The target is a lysozyme inhibitor LprI-like N-terminal domain-containing protein from Rhizobium.

Target sequence (residues unprefixed): MKALTRSSTALAVCLVFATGGTSPAFSKDSDQWEKDWQTCMDKSDGSNAAWGSCGQVWLKREDDKLNATWKVVFEQATGQTKTDLLVEQRLWNTYKEASCQLYANGEWGAERAVLDYVSCRAGVIGKRITDLESYADVFKGN

Starting antibody Fv (heavy chain H:, light chain L:, each numbered sequentially): VH: DVQLQESGPSLVKPSQTLSLTCSVTGDSVARNSWSWIRKFPGNRLEYMGFVHVVGLEIYNPSLKSRISITRDTSKNQYYLDLNSVTTEDTATYYCANFDLDYWGQGTLVTVSA VL: DIVLTQSPATLSVTPGNSVSLSCRASQSINKYLHWYQQKSHESPRLLIKYTSQSVSGIPSRFSGSGSGTDFTLSINSVETEDFGMYFCQQPYIPLKTFGGGTKLEIK

Predicted starting complex, target first:
């Protein structure tokens, strides 16, 4: 039974778009990915498969950035803070995997699965990167 | 209670740019994707394109060299610009949400000398 | 691009009779087809979504069926308020397209 995992996707979608797609904190990276995504889509044959492949490039880059950020933050943490952070990250990964699935569940047009699922998931990852960077700032200066 | 309302000129001269505004209430332009559609004399509907929630712009290939769909999230508005119009661009223009279940009332734009 | 071909272009019917309107897609679009009604001087109104799903506020005499490439809108016992234009629309790929329309008129 997947009762709780579907309810959290709305928050993730809102965070990417609540910043107007140009949030100063991470919007600069978002602007670059928007342009790369637009270019990939413009060069494609317009099929759902081609547009899905374009989106996966963006998601991989966000995943790679998240993993790099996590490594820095986790290496800086010590003691009970390190234990608590690891628990938090494991729960977050579970949430991430459940997130945005409403767009890809077969109840919507395919455009939501290749566009909105991608932007939703990228936003979830982007928000987490920002939160982890805030933790790193606390660990370094203070 | 999402509402959309088109505004702009009702008469445009050939070779000029047709510019329309869609004002949205009851939803945030920044949170969703938004469409422009037109209906020609003779009742043919043409999907012109949309601006995606993250800013992607997807256009009908038949219009791609002439069309721009943009937004201003601070005004909660989005826009249609269609360049180099001819009399064949005479149509009723509609704004609508991405799923096409909320439509504006439509605005007739006539292109003539 | 996905082309939707509607037939017939015009359908004359006496109120009380039932009719079927056809929409054919140039490639399989699974169940991803919507139907709209547009009366004179009005905006299009969504009637049926995803081939056969009802829409709140739409009379039950409207129903949809089909899959893949062949789709049908059925109107059981047409009423005088039903005449106007009917369009099918595919949400299968992000660049949406409409059929050419069927005009339903009183015989």
């Amino acid at each position: 039974m997947k009762a709780l995992t579907r309810s959290s996707t709305a928050l993730a979608v809102c965070l990417v778009f609540a910043t107007g797609g140009t949030s100063p904190a991470f919007s600069k990276d978002s602007d670059q990915w928007e342009k790369d995504w637009q270019t990939c889509m413009d060069k494609s044959d317009g099929s759902n498969a081609a547009w899905g492949s374009c989106g996966q490039v963006w998601l991989k880059r966000e995943d790679d950035k998240l993993n790099a950020t996590w490594k820095v933050v986790f290496e800086q943490a010590t003691g009970q803070t390190k234990t608590d952070l690891l628990v938090e990250q494991r729960l977050w990964n579970t949430y991430k995997e459940a997130s945005c699935q409403l767009y890809a569940n077969g109840e919507w047009g395919a455009e939501r699965a290749v566009l909105d699922y991608v932007s939703c998931r990228a936003g979830v990852i982007g928000k987490r990167i920002t939160d982890l960077e805030s933790y790193a700032d606390v660990f370094k200066g203070n | 209670d999402v509402q959309l309302q088109e505004s702009g000129p009702s008469l445009v001269k050939p070779s000029q740019t047709l510019s329309l505004t869609c004002s949205v209430t009851g939803d945030s332009v920044a949170r969703n994707s938004w469409s422009w559609i037109r209906k020609f004399p003779g009742n043919r509907l043409e999907y012109m394109g949309f601006v995606h929630v993250v800013g992607l712009e997807i256009y009908n290939p038949s219009l791609k060299s002439r069309i721009s769909i943009t937004r201003d999230t601070s005004k909660n508005q989005y826009y249609l610009d269609l360049n180099s119009v001819t009399t064949e661009d005479t149509a009723t223009y509609y704004c609508a949400n991405f799923d096409l279940d909320y439509w504006g009332q439509g605005t007739l734009v006539t292109v003539s000398a | 691009d996905i082309v939707l071909t509607q037939s017939p272009a015009t359908l004359s019917v006496t109120p009380g009779n039932s009719v079927s309107l056809s929409c054919r897609a140039s490639q399989s679009i699974n169940k991803y087809l919507h139907w709209y009604q547009q009366k004179s001087h009005e905006s299009p109104r969504l009637l049926i979504k995803y081939t056969s799903q009802s829409v709140s506020g739409i009379p039950s005499r409207f129903s949809g069926s089909g899959s893949g490439t062949d789709f049908t809108l059925s109107i059981n016992s047409v009423e005088t308020e039903d005449f106007g234009m009917y369009f099918c629309q595919q949400p299968y790929i992000p660049l949406k397209t409409f059929g050419g329309g069927t005009k339903l008129e009183i015989k």

Every structure and binding outcome here is predicted rather than measured.

## Trial 1: CDR-H2 and H3

The edits are H:His52 to Tyr, H:Val53 to Ile, H:Leu56 to His and H:Asp99 to Leu. In the starting template, these positions respectively contact Leu115 and Asp116, graze Ser119, cover Trp37 and Gln38, and salt-bridge Arg112.

The variant is predicted to bind far worse. No reliable pose emerges, possibly because a hydrophobic contact and a polar partner for Arg112 go together.

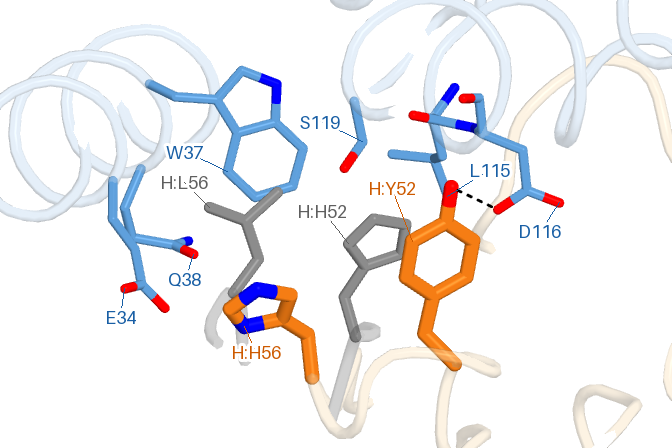
H:His52 to Tyr and H:Leu56 to His near Trp37 and Asp116, with old side chains gray, new ones orange and target residues blue. Dashes in these pictures mark polar contacts in a single prediction; only those that persist from model to model count as bonds in the text.

## Trial 2: Four loops

H:Leu56, on Trp37 and Gln38, changes to Phe, and H:Phe98, on Glu111 and Arg112, to Trp. L:Lys31 to Arg and L:Tyr50 to Leu alter faint contacts with the Gly106–Gly109 loop.

This set badly underperforms in silico. Its placement is uncertain; the larger rings may not fit.

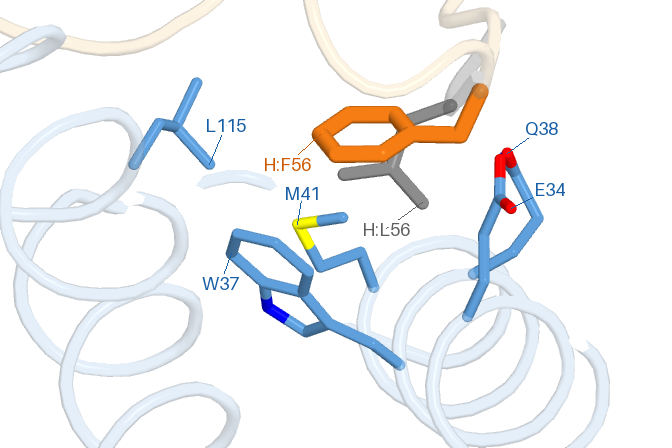
H:Leu56 to Phe beside Trp37 and Gln38.

## Trial 3: CDR-H2, L1 and L3

H:Leu56 to Phe and H:Glu57 to Ser change neighbors of Gln38. L:Tyr32, hydrogen-bonded to the Gly106 and Trp108 backbones, changes to His, and L:Tyr92, grazing Asn48, to Lys.

The edits are predicted to impair binding severely. Without a dependable pose, the cause stays open.

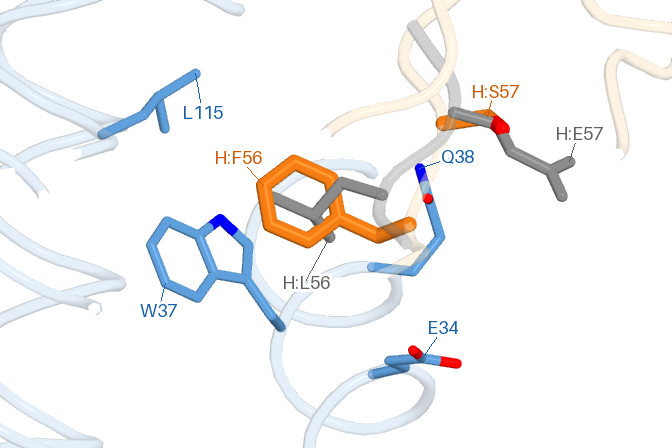
H:Leu56 to Phe and H:Glu57 to Ser near Gln38.

## Trial 4: A glycine and two tyrosines

H:Gly55, close to Glu34, changes to Leu. L:Tyr32 to Trp and L:Tyr50 to Phe swap the rings facing Trp108 and Gly109.

The modelled variant scores far below the template. It docks unconvincingly, perhaps through added bulk or lost hydroxyls.

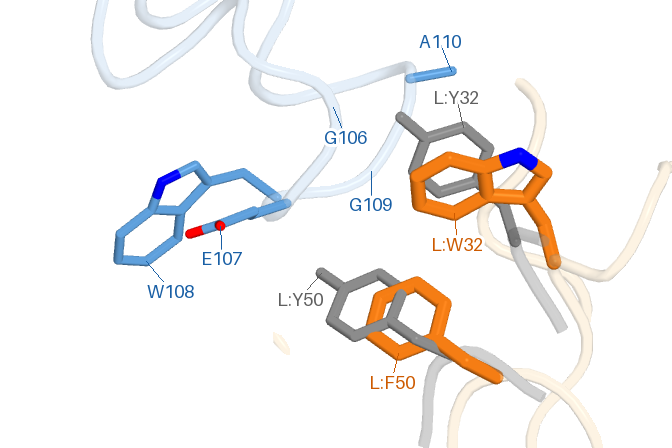
L:Tyr32 to Trp and L:Tyr50 to Phe along Gly106–Ala110.

## Trial 5: CDR-H2 hydrophobics

H:Phe50 to Ser, H:Val54 to Thr and H:Ile58 to Val replace residues resting on Leu115, Trp37 and Trp51, respectively.

Together they are predicted to be very damaging. No clear pose results; smaller or more polar side chains probably cover this hydrophobic surface poorly.

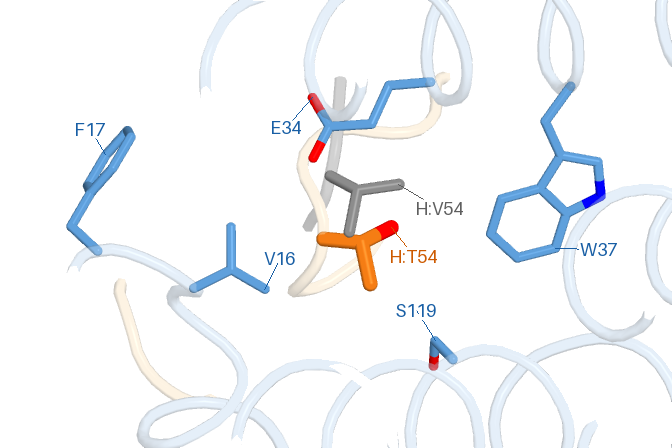
H:Val54 to Thr near Trp37 and Ser119.

## Trial 6: Heavy-chain size and charge

H:His52 to Tyr, H:Val54 to Gly, H:Glu57 to Arg and H:Asp99 to Ser alter partners of Asp116, Trp37, Gln38 and Arg112, respectively.

The set is predicted to be tolerated, with little change, so the template stays. H:Tyr52 adds hydrogen bonds to the Leu115 and Asp116 backbones, while H:Gly54 loses its packing and H:Ser99 holds Arg112 by only a hydrogen bond. Gains and losses may cancel.

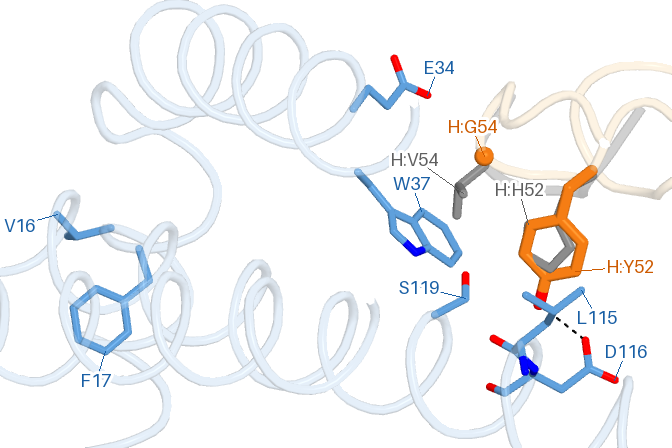
H:His52 to Tyr and H:Val54 to Gly near Trp37 and Asp116.

## Trial 7: CDR-H1, H2 and L3

H:Ala30 to Trp and H:Arg31 to Asn change residues without lasting contacts. H:Ile58, against Trp51, changes to Val, and L:Tyr92, brushing Asn48, to Arg.

This variant is predicted to bind worse. Its pose is too uncertain to explain why.

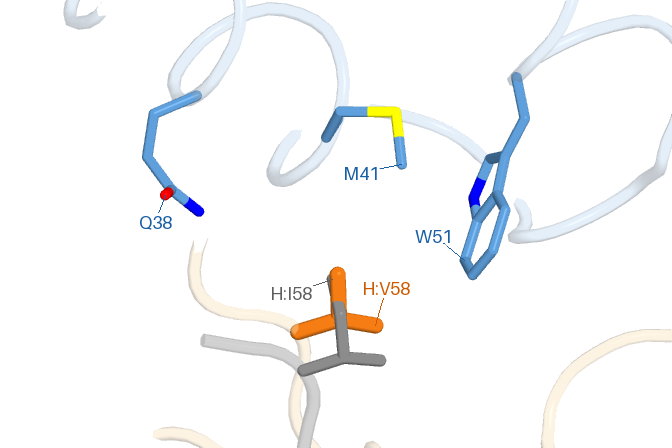
H:Ile58 to Val near Met41 and Trp51.

## Trial 8: CDR-H2 and L3

H:His52 to Tyr, at Leu115 and Asp116, now accompanies H:Val54 to Leu, at Trp37 and Ser119, and L:Pro91 to Asn, at the edge of Gly109–Glu111.

The design outperforms the template in silico and replaces it. H:Tyr52 reaches Trp37 and hydrogen-bonds to Asp116, Ser119 and the Leu115 backbone. H:Leu54 makes only glancing contacts, and L:Asn91 meets Glu111. Tyrosine's ring and hydroxyl plausibly suit this mixed surface, though trials 1 and 6 show that accompanying edits matter.

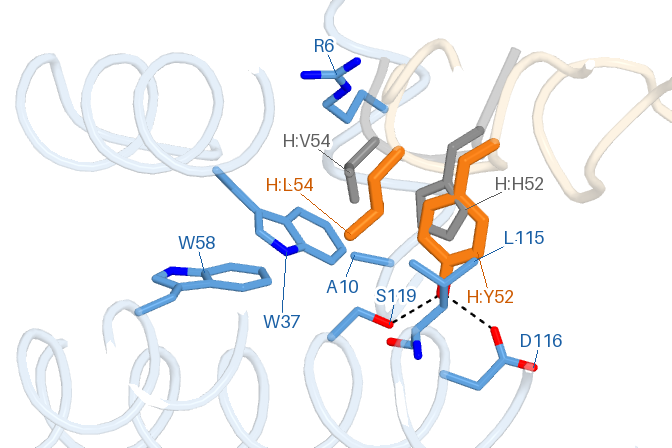
H:His52 to Tyr and H:Val54 to Leu near Trp37 and Ser119.

## Trial 9: CDR-H2, H3 and L3

H:Ile58, on Met41 and Trp51, changes to Phe. H:Asp99, paired with Arg112 but near the like-charged Glu111, changes to Tyr. L:Asn91, on Glu111, changes to Ala, and L:Ile93, skimming Asn48, to Asn.

Predicted to bind far better, this design becomes the template. H:Phe58 adds Gln38 to its contacts. H:Tyr99 lies against Glu111 and Arg112 and hydrogen-bonds to Arg112 and Asp116. L:Asn93 engages Ser47 and the Asn48 backbone, while L:Ala91 touches little. Broader packing, new hydrogen bonds and relieved repulsion may all contribute.

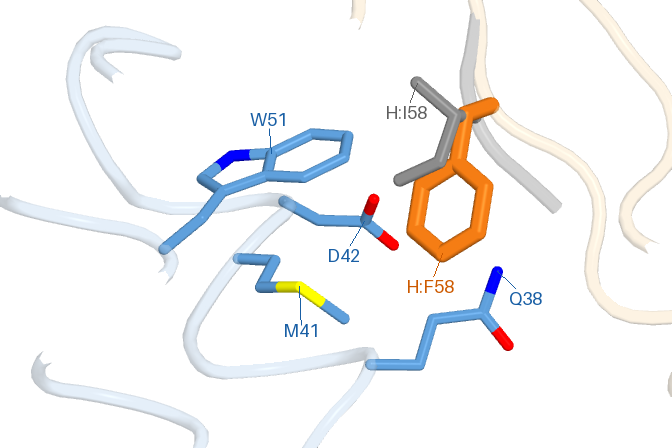
H:Ile58 to Phe beside Gln38, Met41 and Trp51.

## Trial 10: Redistributing bulk

H:Val53 to Phe and H:Leu54 to Gly alter residues with little or no contact. H:Phe58 to Ser and L:Asn93 to Thr replace partners of Trp51 and Asn48, respectively.

The computed result scores far below the template. In a different pose, H:Phe53 reaches Trp58, but H:Ser58 has no stable contact and L:Thr93 lacks the Asn48 bond. These losses probably outweigh the gain.

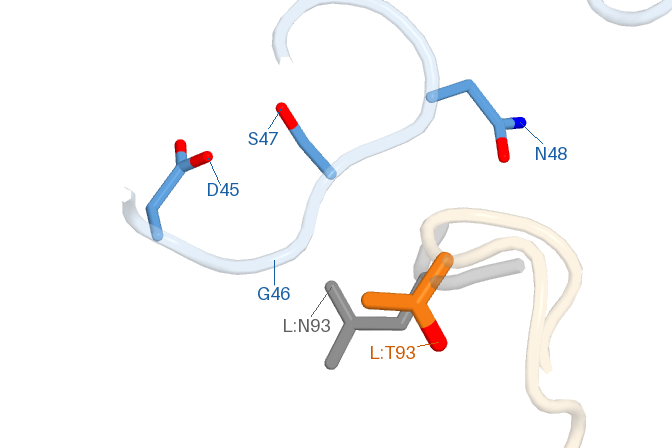
L:Asn93 to Thr near Gly46–Asn48, with the old binder overlaid on the new pose.

## Trial 11: Three rings and a glycine

The edits are H:Gly55 to Pro, H:Phe58 to Glu, L:Tyr50 to Arg and L:Tyr92 to Ser. The glycine has no regular partner; the rings contact Trp51, Gly109 and Asn48, respectively.

The combination is predicted to be highly damaging. No trustworthy pose remains, plausibly because so much aromatic packing is removed.

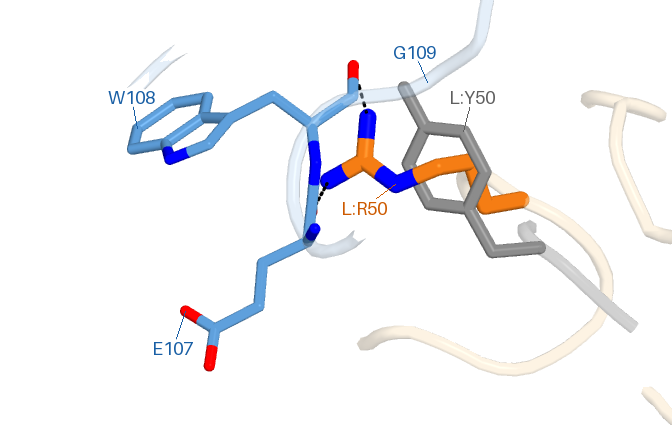
L:Tyr50 to Arg beside Glu107–Gly109.

## Trial 12: Around Gln38

H:Glu57, whose backbone bonds to Gln38, changes to Arg. H:Phe58, spanning Gln38, Met41 and Trp51, changes to Ile, and L:Ala91, grazing Ala110, to Pro.

The variant underperforms heavily in silico. The pose shifts: H:Arg57 keeps the backbone bond, but H:Ile58 misses Gln38. Since H:Arg57 is tolerated in trial 6, the lost ring is a likelier cause, although the proline may contribute.

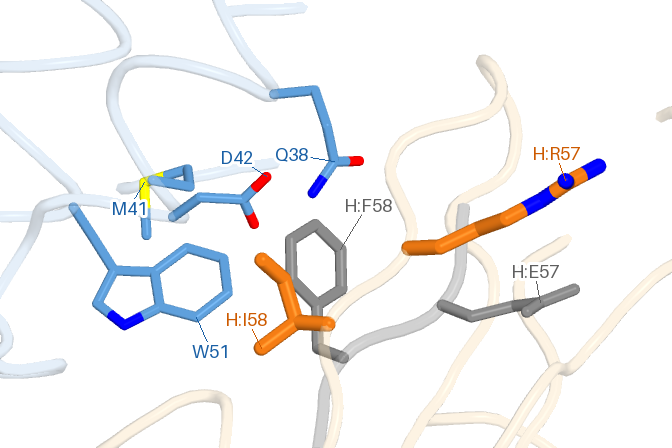
H:Phe58 to Ile and H:Glu57 to Arg near Gln38 and Trp51.

## Trial 13: CDR-H3 and the light chain

H:Phe98, on Glu111 and Leu115, changes to Glu. L:Tyr32 to Leu and L:Tyr50 to Trp alter contacts with Gly109, and L:Asn93 to Gln lengthens a partner of Asn48.

These edits are predicted to impair binding greatly. In a shifted pose, H:Glu98 sits near Glu111 and Asp116, which likely repel it. L:Trp50 and L:Gln93 also lack their predecessors' hydrogen bonds.

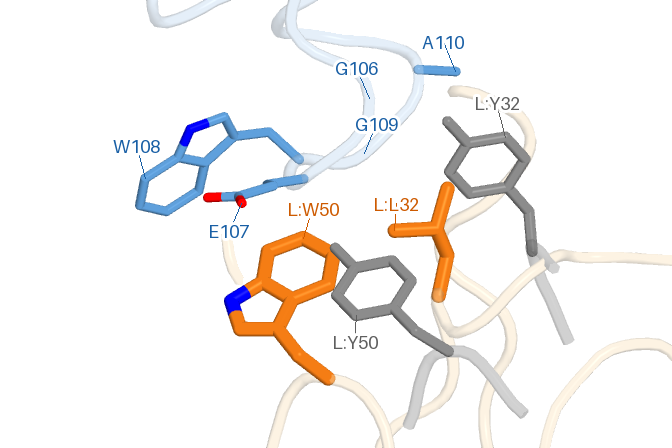
L:Tyr32 to Leu and L:Tyr50 to Trp around Trp108.

## Trial 14: Valines and an aspartate

H:Leu54, brushing Glu34 and Ser119, changes to Val. H:Tyr99, bonded to Arg112 and Asp116, changes to Asp, and L:Asn93, bonded to Asn48, to Val.

The design is predicted to bind much worse. H:Asp99 regains the Arg112 salt bridge but again sits near Glu111, and L:Val93 only skims Asn48. The bridge apparently cannot repay the repulsion and lost contacts.

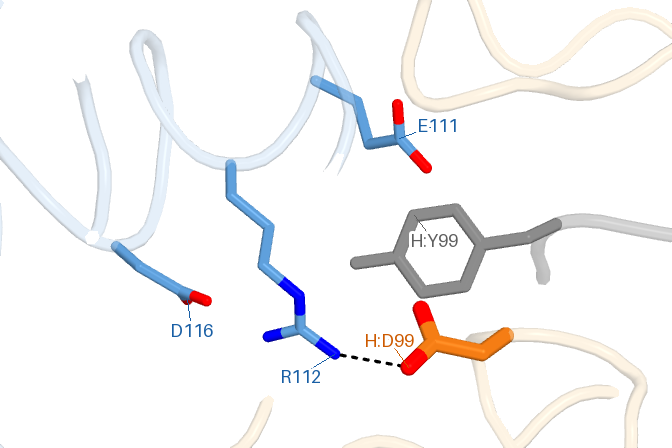
H:Tyr99 to Asp among Glu111, Arg112 and Asp116.

## Trial 15: CDR-H1, H2 and L1

H:Ala30 to Thr alters a position without contacts, H:Leu54 to Asn one grazing Glu34, and L:Tyr32 to Val one covering Gly109 and Ala110.

In silico, this scores far below the template. H:Asn54 meets Trp33 as the binder shifts, while H:Tyr52 loses its Ser119 bond and H:Phe58 leaves Gln38. The movement seems to cost more than it gains.

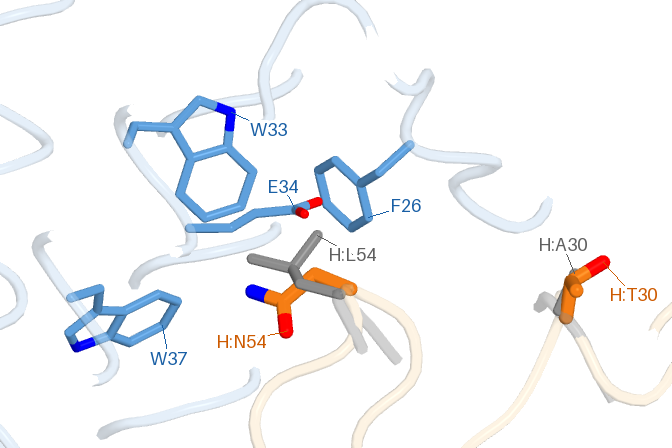
H:Leu54 to Asn and H:Ala30 to Thr with Trp33 and Glu34, the old binder overlaid on the new pose.

## Trial 16: Adding charges

H:Gly55, without contacts, changes to Ala; H:Leu56, on Glu34, Trp37 and Gln38, to Asp; H:Tyr99, on Glu111 and Arg112, to Arg; and L:Tyr32, on Gly109 and Ala110, to Phe.

The set is predicted to be severely damaging. The pose moves, with H:Asp56 beside Glu34 and H:Arg99 beside Arg112, suggesting repulsion at both sites.

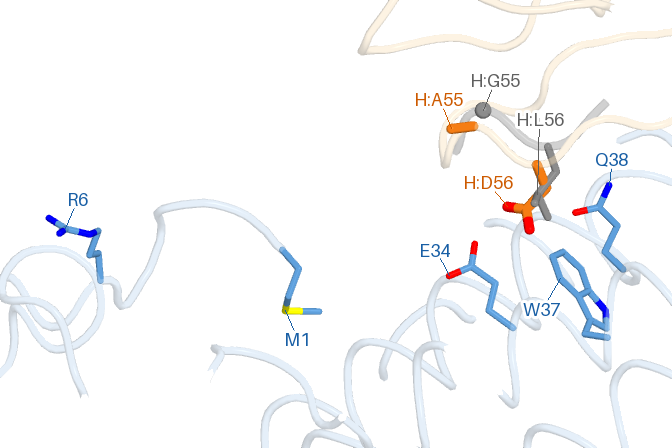
H:Leu56 to Asp and H:Gly55 to Ala near Glu34 and Trp37.

## Trial 17: Three rings and an acid

H:Glu57 to Asp and H:Phe58 to Arg change partners of Gln38. H:Phe98, on Glu111 and Leu115, changes to Leu, and L:Tyr50, on Gly109, to Ser.

This variant is predicted to bind far worse. H:Arg58 salt-bridges Asp42 in a shifted pose, but H:Leu98 hardly reaches the target and H:Tyr99 loses its Arg112 bond. The new charge pair probably cannot replace the aromatic packing.

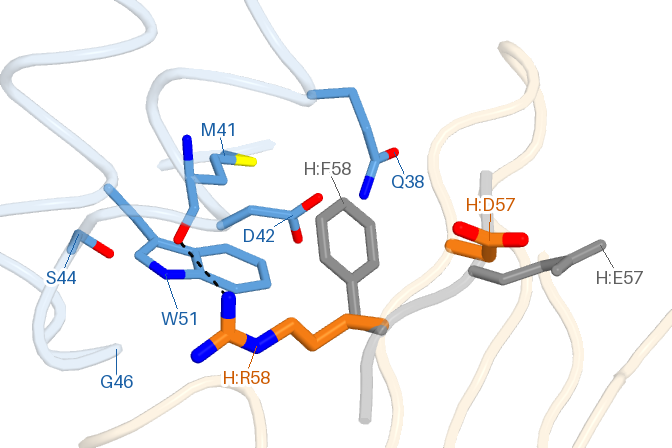
H:Phe58 to Arg and H:Glu57 to Asp near Gln38, Asp42 and Trp51.

## What the predictions favor

The best design comes from trial 9 and is predicted to bind far better than the start, with moderate confidence in its interface. It carries H:Tyr52, H:Leu54, H:Phe58, H:Tyr99, L:Ala91 and L:Asn93.

Final sequence: VH: DVQLQESGPSLVKPSQTLSLTCSVTGDSVARNSWSWIRKFPGNRLEYMGFVYVLGLEFYNPSLKSRISITRDTSKNQYYLDLNSVTTEDTATYYCANFYLDYWGQGTLVTVSA VL: DIVLTQSPATLSVTPGNSVSLSCRASQSINKYLHWYQQKSHESPRLLIKYTSQSVSGIPSRFSGSGSGTDFTLSINSVETEDFGMYFCQQAYNPLKTFGGGTKLEIK

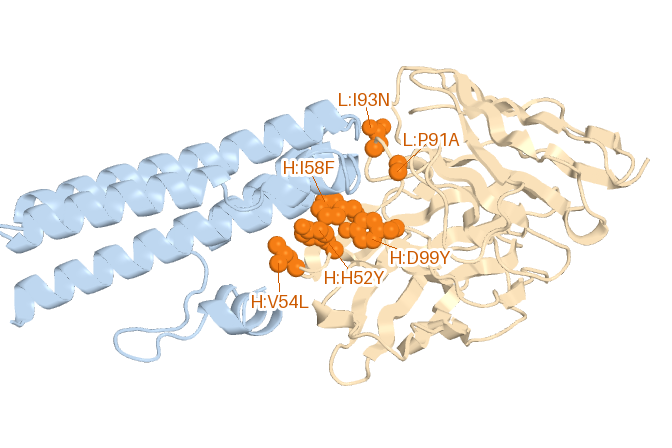
The final complex, with the target pale blue, the binder pale orange and changed side chains as orange spheres.

Because edits come in groups, each position's role is an inference. Against the target's helices, the predictions favor hydrophobic side chains: H:Phe50, H:Leu56, H:Phe58 and H:Phe98 together cover Trp37, Met41, Trp51 and Leu115. H:Tyr52 and H:Tyr99 combine packing with hydrogen bonds around Arg112, Asp116 and Ser119, while L:Lys96 pairs with Glu111. The target's loops suit rings and backbone hydrogen bonding, with L:Tyr32 and L:Tyr50 at Gly109, and L:Tyr92 and L:Asn93 at Asn48.

The predictions disfavor shrinking these rings, trading them for salt bridges, or placing like charges beside Glu34, Glu111, Arg112 or Asp116.